A binder for this site on a DUF2891 domain-containing protein from Pseudomonadota faces a mixed chemical problem. Nonpolar side chains lie among acidic, basic and polar groups spread over helices and loops, so covering the oily surfaces risks stripping water from charges that then need new partners.

The target sequence is: MTTHYPDDAAIERLARGLIERSLPKSVWTHAAHFGAALWLLRAHGLSETTRRMPSIIRAYNEATATPNTDDSGYHETITLASLRAADALLAARPGAPLHEILDELMATTMGRPDWLLAHWSKAVLFSVAARRGWVEPDLAPFQP

The starting design, a helical minibinder of 66 residues, is: SEEDREAIEAIAERFQGASDERKFDLLMLLKDRAAETGDPFWQEAAEAAVRAERQSGGELAQLFEQ

Structure prediction before any mutation:
Amino acid sequence: MTTHYPDDAAIERLARGLIERSLPKSVWTHAAHFGAALWLLRAHGLSETTRRMPSIIRAYNEATATPNTDDSGYHETITLASLRAADALLAARPGAPLHEILDELMATTMGRPDWLLAHWSKAVLFSVAARRGWVEPDLAPFQP
Amino acid sequence: SEEDREAIEAIAERFQGASDERKFDLLMLLKDRAAETGDPFWQEAAEAAVRAERQSGGELAQLFEQ
């Protein structure tokens, strides 16, 4: 079983590093994306995290030379889908340590970077519309 | 170093010839090695692979840079 972070203090440091734009890009992995999301969701809830995450990611991308364009950087449909899925798992495990929730999440299909392609076609997910805002899945219902 | 540059080019070339599923597996491996070791070689290899995918018009680059 893969352990991604040793404790919730490491998850908190990850999330704060993202917010403060001090997190090295080399450790901003797929697992790190979910780890930061889980911390923010537990700290602020889904509504507040959804409101704040776009500016957090855009600012981090700017600070780490990742352009925010129509084909690069912040992606709203991916971000919102990922937040909803992480929130559902967090709600199913009230009080559980975040680092354990992350390990469980990463052991599922969500641990693959392409996991959303089960629900959205490439044409829809990689469209400018999906990057700028929420677009409904075209292949299968997305159930967080 | 010149050896590192040659190795990074070889990785990027193998990336370009891979199936979409293998590209996701390879890039995740490179990113995980970068995070695990702290060695800039792995991050540089991951970035070279993404640049190659973007230059060839590959859509997968959009999943790697979010």

All structures, and all the gains, losses and neutral effects described here, are computational estimates rather than measurements. In each round a script makes substitutions in the best design so far. Residues belong to the binder unless assigned to the target.

## Round 1: Met28Trp, Leu60Trp and Glu65Asp

Met28 in helix 2 rests on target Pro113, Leu60 in helix 4 meets target Phe126, and Glu65 in the tail shares a backbone hydrogen bond with target Gly73. Relative to the starting design, Met28Trp, Leu60Trp and Glu65Asp together are predicted to favor complex formation, and all are kept.

Trp28 covers target Arg112 and Pro113, Trp60 lies against target Leu117 and Lys122, and Asp65 retains the backbone bond while touching target Ser72. Phe64 also reaches target Pro113, although Asp25 loses its salt bridge to target Arg112 and Lys31 its hydrogen bond to the backbone of target Lys25. Broader nonpolar burial plausibly outweighs these losses, but no single substitution can be credited.

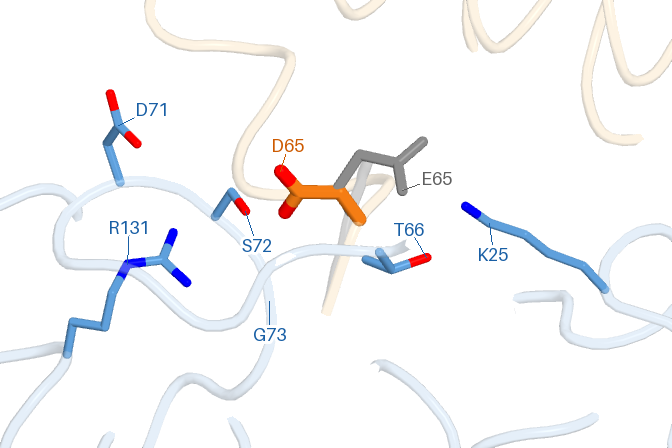
Glu65Asp near target Ser72 and Gly73, with the old side chain gray, the new one orange and target residues blue. These views use one predicted model apiece and draw its polar contacts as dashes; the text goes by what most predictions agree on, which may be fewer bonds.

## Round 2: Trp28Asp and Glu59Asn

Trp28Asp replaces the ring covering target Arg112 and Pro113, while Glu59Asn neutralizes a helix 4 residue touching target Phe126. This binder is predicted to stick far worse than the best design so far and is discarded.

No reliable binding arrangement emerges. Losing either the aromatic surface or the charge at position 59 could be responsible.

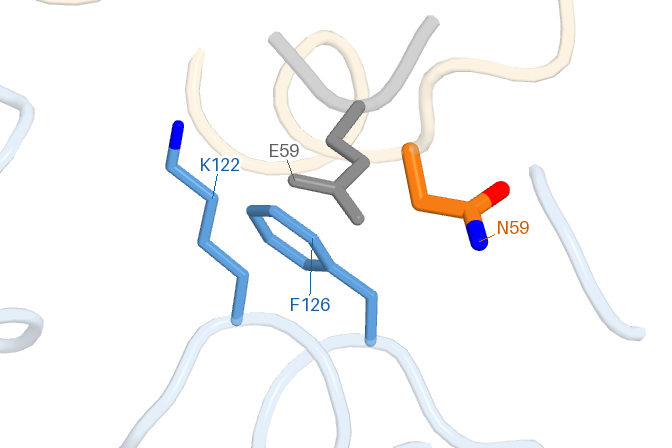
Glu59Asn with target Lys122 and Phe126.

## Round 3: Phe24Lys

Phe24 in helix 2 sits against target Pro113 and Asp114. Relative to the best design so far, Phe24Lys makes the computed interaction much weaker, so phenylalanine stays.

The variant cannot be placed on the target with confidence. Lysine might in principle pair with the aspartate, but a flexible, charged chain is probably a poor replacement for a flat ring against proline.

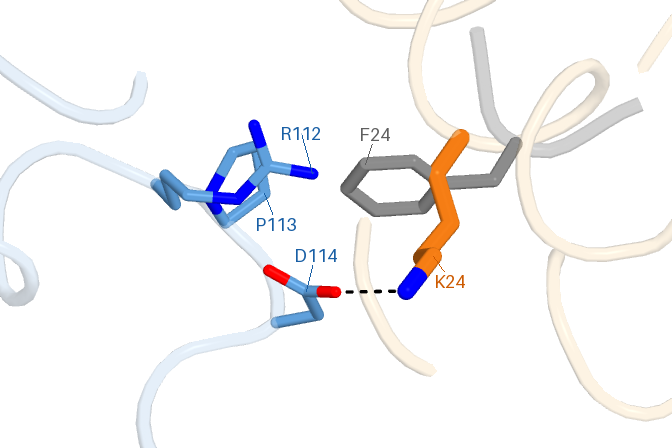
Phe24Lys beside target Arg112, Pro113 and Asp114.

## Round 4: Phe24Trp and Leu63Val

Phe24Trp enlarges the ring on target Pro113 and Asp114, and Leu63Val shortens a helix 4 side chain touching target Asp114 and Phe126. Against the best design so far, the pair is predicted to give a far poorer binder and is dropped.

The geometry of the complex is uncertain. The indole may be too bulky, or valine may offer too little reach and helix stability.

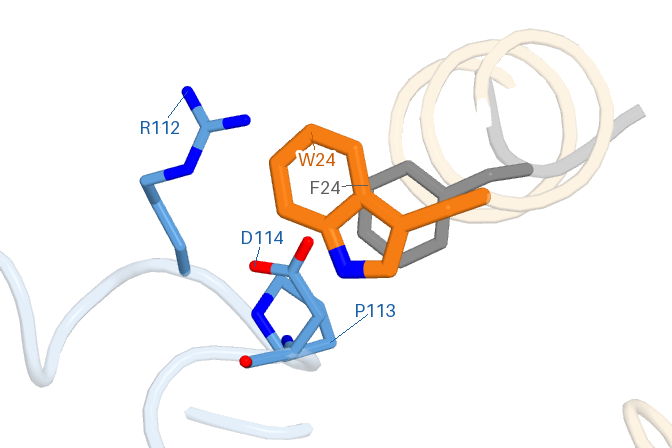
Phe24Trp beside target Arg112, Pro113 and Asp114.

## Round 5: Glu59Arg

Glu59Arg reverses the charge of a side chain resting on target Phe126. In the model it seems to disfavor complex formation strongly relative to the best design so far, and it is not retained.

There is no dependable structure to inspect, but repulsion from nearby target Lys122 is a reasonable inference.

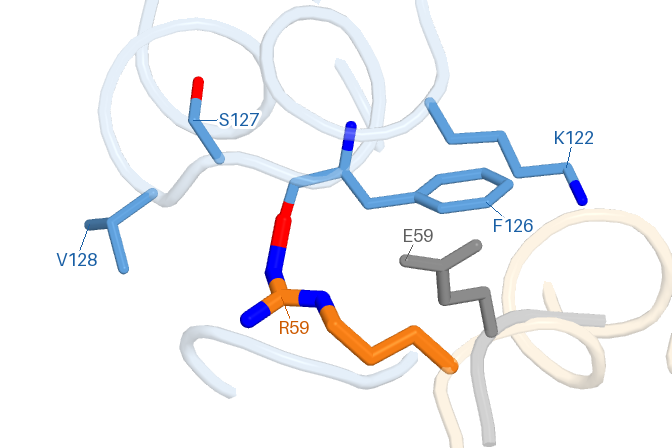
Glu59Arg with target Lys122, Phe126, Ser127 and Val128.

## Round 6: Gln16Glu and Asp32Glu

Neither Gln16 in helix 1 nor Asp32 in helix 2 has a lasting contact with the target. The binder bearing Gln16Glu and Asp32Glu is expected to stick better than the best design so far, and it takes over that role.

Glu32 just grazes target Thr29, and Glu16 still has no partner. These contacts do little to explain the gain.

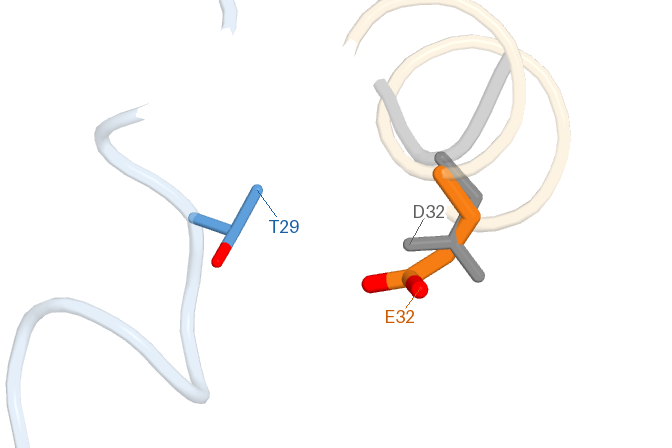
Asp32Glu next to target Thr29.

## Round 7: Ala34His

Ala34 in helix 2 makes only glancing contact with target Ser26. Ala34His makes the predicted interaction much weaker than that of the best design so far, and alanine remains.

The calculation finds no convincing complex. An imidazole ring may be too large for a space that accommodates a methyl group.

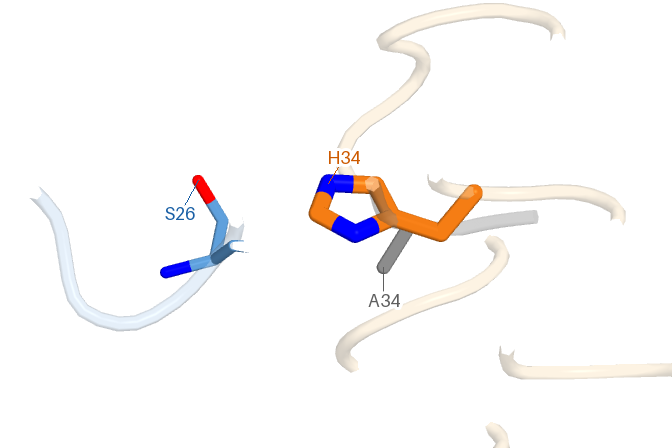
Ala34His next to target Ser26.

## Round 8: Arg5Glu and Glu59Asp

Arg5 in helix 1 has no persistent target partner, while Glu59 leans on target Phe126. Against the best design so far, Arg5Glu with Glu59Asp is predicted to yield a better binder, and both are carried forward.

Asp59 keeps the contact with target Phe126, and Glu5 gains none. A more negative binder may suit the site's basic residues, or the shorter acid may fit better; the two effects cannot be separated.

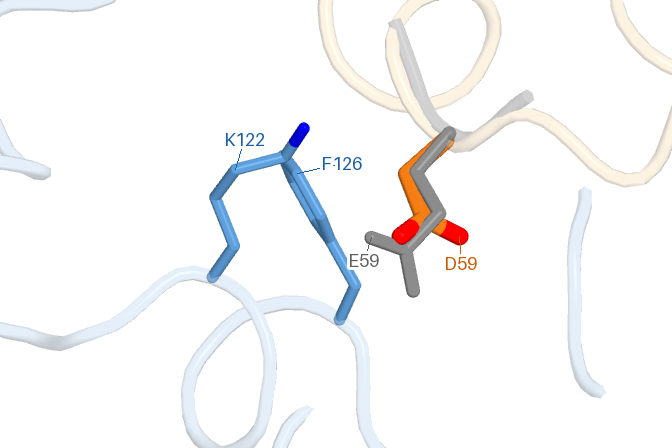
Glu59Asp with target Lys122 and Phe126.

## Round 9: Phe24Asn and Gln62Lys

Phe24 covers target Pro113 and Asp114, while Gln62 in helix 4 touches target Asp71 and Phe126 and hydrogen-bonds to target Arg131. Relative to the best design so far, Phe24Asn with Gln62Lys is computed to disfavor complex formation heavily, and neither is kept.

No trustworthy placement results. Asparagine gives up the aromatic surface, and lysine would put a positive charge beside the target arginine, so either could contribute.

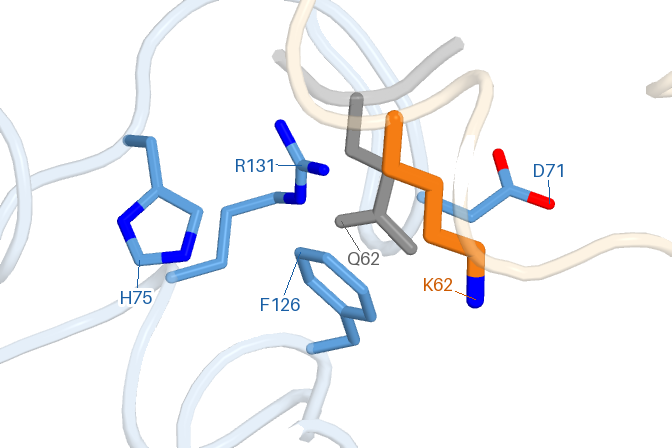
Gln62Lys among target Asp71, His75, Phe126 and Arg131.

## Round 10: Asp65Glu

Asp65Glu restores the starting residue at a position whose backbone hydrogen-bonds to that of target Gly73. The variant is predicted to stick about as well as the best design so far, which keeps Asp65.

Glu65 preserves the backbone bond and adds a salt bridge to target Lys25. Such an ion pair may only just repay its cost in hydration and side-chain freedom.

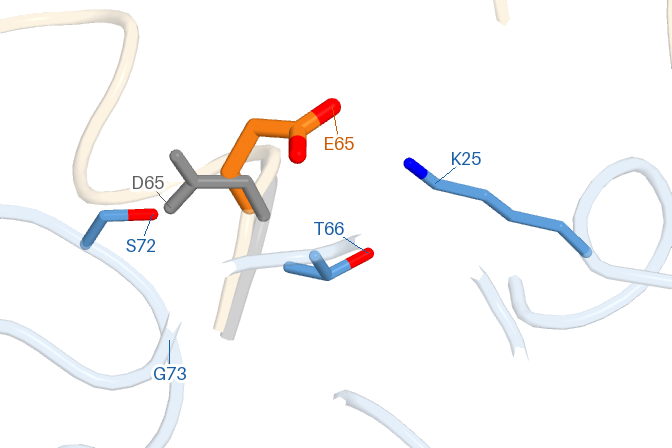
Asp65Glu with target Lys25, Thr66, Ser72 and Gly73.

## Round 11: Arg54Glu

Arg54 in helix 3 forms a salt bridge with target Asp71, hydrogen-bonds to its backbone and lies against target Ser72. Relative to the best design so far, Arg54Glu makes the modelled interaction far weaker and is rejected.

Glu54 holds no stable contact, and Gln62 parts from target Asp71, although Gln66 now meets target Ile78. The charge reversal probably turns attraction to the aspartate into repulsion, besides removing a hydrogen-bond donor.

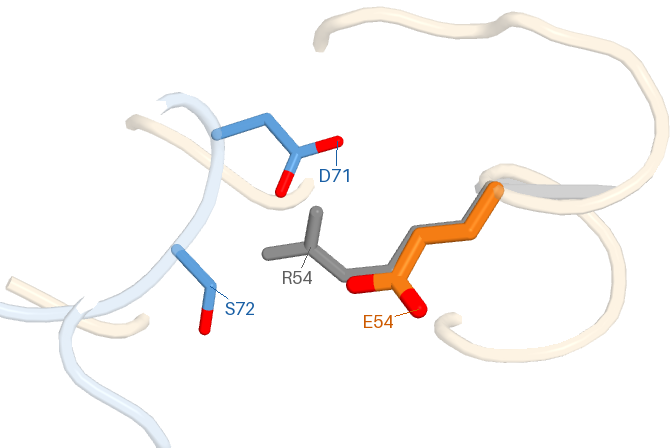
Arg54Glu with target Asp71 and Ser72.

## Round 12: Glu53Asp

Glu53 in helix 3 does not consistently touch the target. Against the best design so far, Glu53Asp is predicted to produce a better binder and is adopted.

Asp53 likewise lacks a partner, but Asp65 gains a hydrogen bond to target Ser72. Since the charge is unchanged, the benefit may be indirect, perhaps through a small shift in how the binder sits.

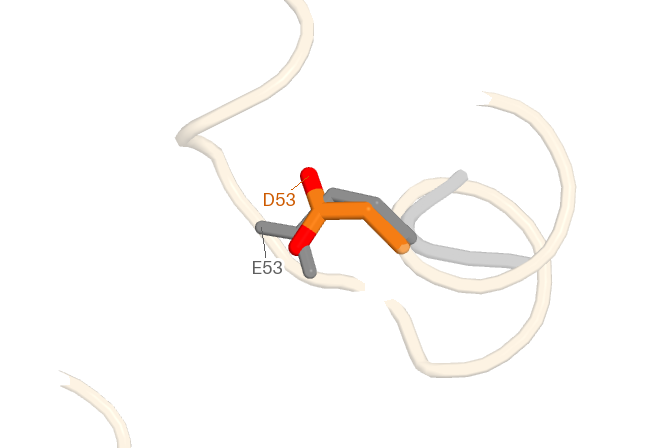
Glu53Asp, with no target residue close enough to be drawn.

## Round 13: Val50Met

Val50, also in helix 3, has no sustained target contact. Val50Met is predicted to favor complex formation relative to the best design so far and is retained.

Met50 does not engage the target either, but Glu47 forms a salt bridge with target Lys25, and Asp65 settles against target Ser72. Methionine generally suits helices better than valine and may help to position the contacting residues.

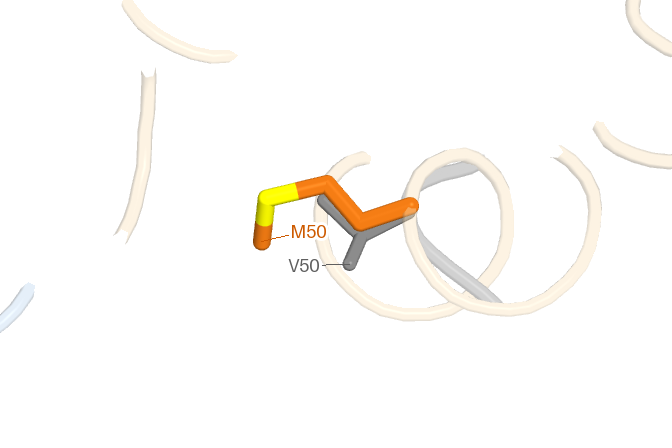
Val50Met, with no target residue near enough to be shown.

## Round 14: Ala35Leu, Arg54Asn and Leu63Phe

Ala35 in helix 2 brushes target Ser26, Val27 and Thr29, Arg54 by now only skims target Asp71 and Ser72, and Leu63 rests on target Asp114 and Phe126. The binder bearing Ala35Leu, Arg54Asn and Leu63Phe is expected to stick far worse than the best design so far and is set aside.

Its position on the target is unresolved. Crowding by either larger side chain, or loss of the arginine's charge, could account for this.

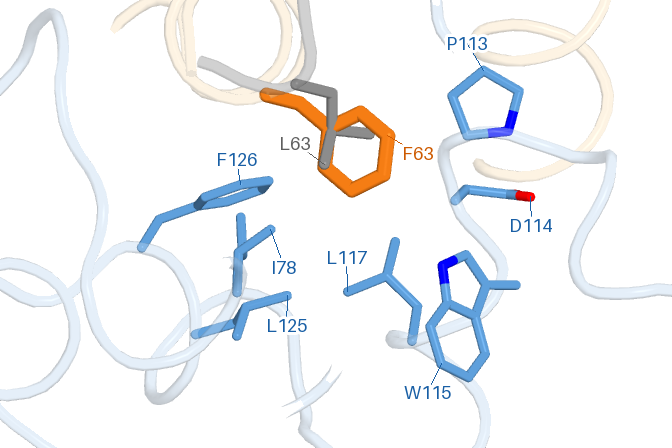
Leu63Phe among target Ile78, Pro113, Asp114, Leu117 and Phe126.

## Round 15: Phe24Leu and Trp60Asp

Phe24 contacts target Pro113 and Asp114, and Trp60 contacts target Leu117 and Lys122. Phe24Leu with Trp60Asp makes the predicted interaction much weaker than that of the best design so far, so both rings stay.

No credible complex is obtained. Leucine lacks a flat face and aspartate offers little nonpolar surface, so lost packing at one or both positions is the likely cause.

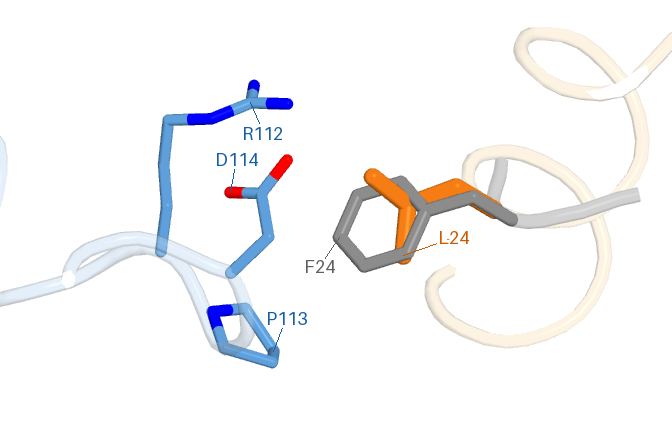
Phe24Leu near target Arg112, Pro113 and Asp114, with the variant laid onto the earlier design's pose.

## Round 16: Phe15Tyr, Gln43Lys and Leu63Arg

Phe15 in helix 1 has no regular target contact, Gln43 in helix 3 touches target Ser26, and Leu63 meets target Asp114 and Phe126. Against the best design so far, Phe15Tyr, Gln43Lys and Leu63Arg are predicted to leave a much poorer binder, and none is kept.

The model settles on no clear binding mode. Burying a charge at position 63 could be costly, though the other substitutions may also matter.

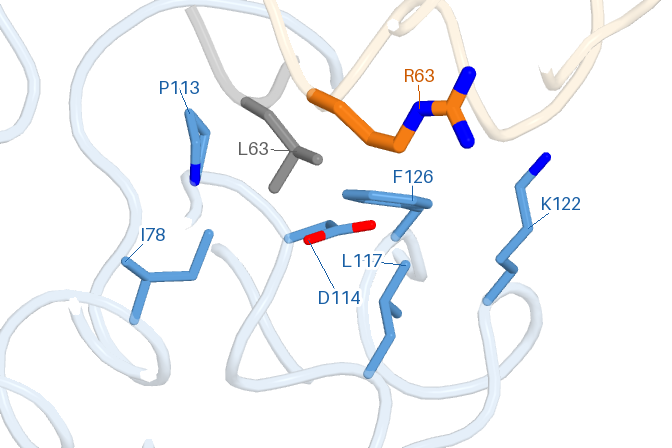
Leu63Arg near target Pro113, Asp114, Leu117 and Phe126, with the variant superimposed on the earlier design's pose.

## Round 17: Ala35Gly

Ala35Gly removes the methyl group from a residue lightly touching target Ser26, Val27 and Thr29. Relative to the best design so far, it seems to leave predicted complex formation essentially unaffected, and alanine is retained.

Gly35 forms a backbone hydrogen bond with target Ser26, which Ala34 now presses against. Lys31 regains its bond to the backbone of target Lys25, a residue that Gln43 also touches. A closer approach may be offset by glycine's tendency to destabilize helices.

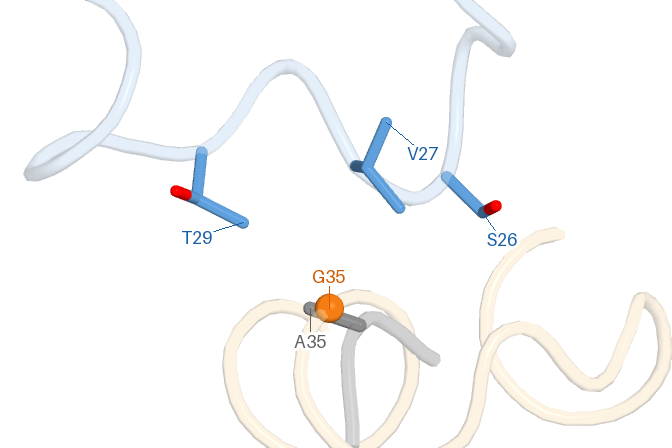
Ala35Gly with target Ser26, Val27 and Thr29.

## The final design and the target's preferences

The best design overall comes from round 13 and is predicted to bind far better than the start. It carries Arg5Glu, Gln16Glu, Met28Trp, Asp32Glu, Val50Met, Glu53Asp, Glu59Asp, Leu60Trp and Glu65Asp.

Its sequence is: SEEDEEAIEAIAERFEGASDERKFDLLWLLKERAAETGDPFWQEAAEAAMRADRQSGGDWAQLFDQ

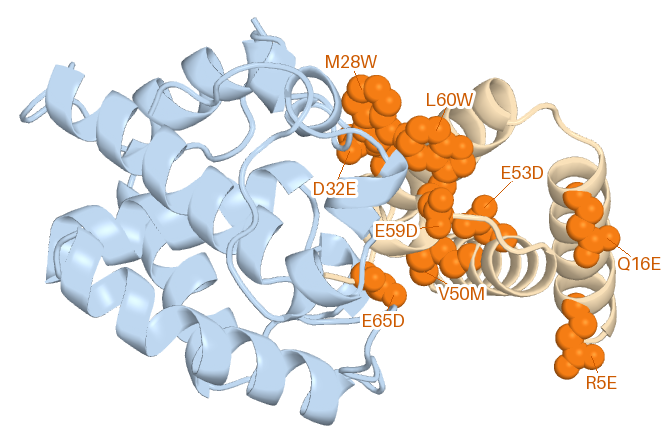
The whole final complex, with the target pale blue, the binder pale orange and side chains that differ from the start as orange spheres.

The predictions favor a largely aromatic face on helices 2 and 4. Phe24, Trp28 and Phe64 gather around target Pro113, Trp60 covers target Leu117 and Lys122, and Leu63 meets target Asp114 and Phe126. Phenylalanine at 24 and leucine at 63 appear preferable to every alternative tried, although only Phe24Lys is tested alone.

Around this face, the favored arrangement has an acid at 59, arginine at 54 near target Asp71, and Gln62 bonded to target Arg131. Asp20 and Glu47 pair with target Lys122 and Lys25, respectively, but are never varied. Position 65 accepts either acid and position 35 alanine or glycine, while Met50 and Asp53 seem to help indirectly.

The predictions argue against reversing the charge at 54 or 59 and placing a bulky residue at 34. With less certainty, since most such substitutions come in combination, they also discourage enlarging residue 35 or trading the aromatic rings and Leu63 for polar or charged side chains.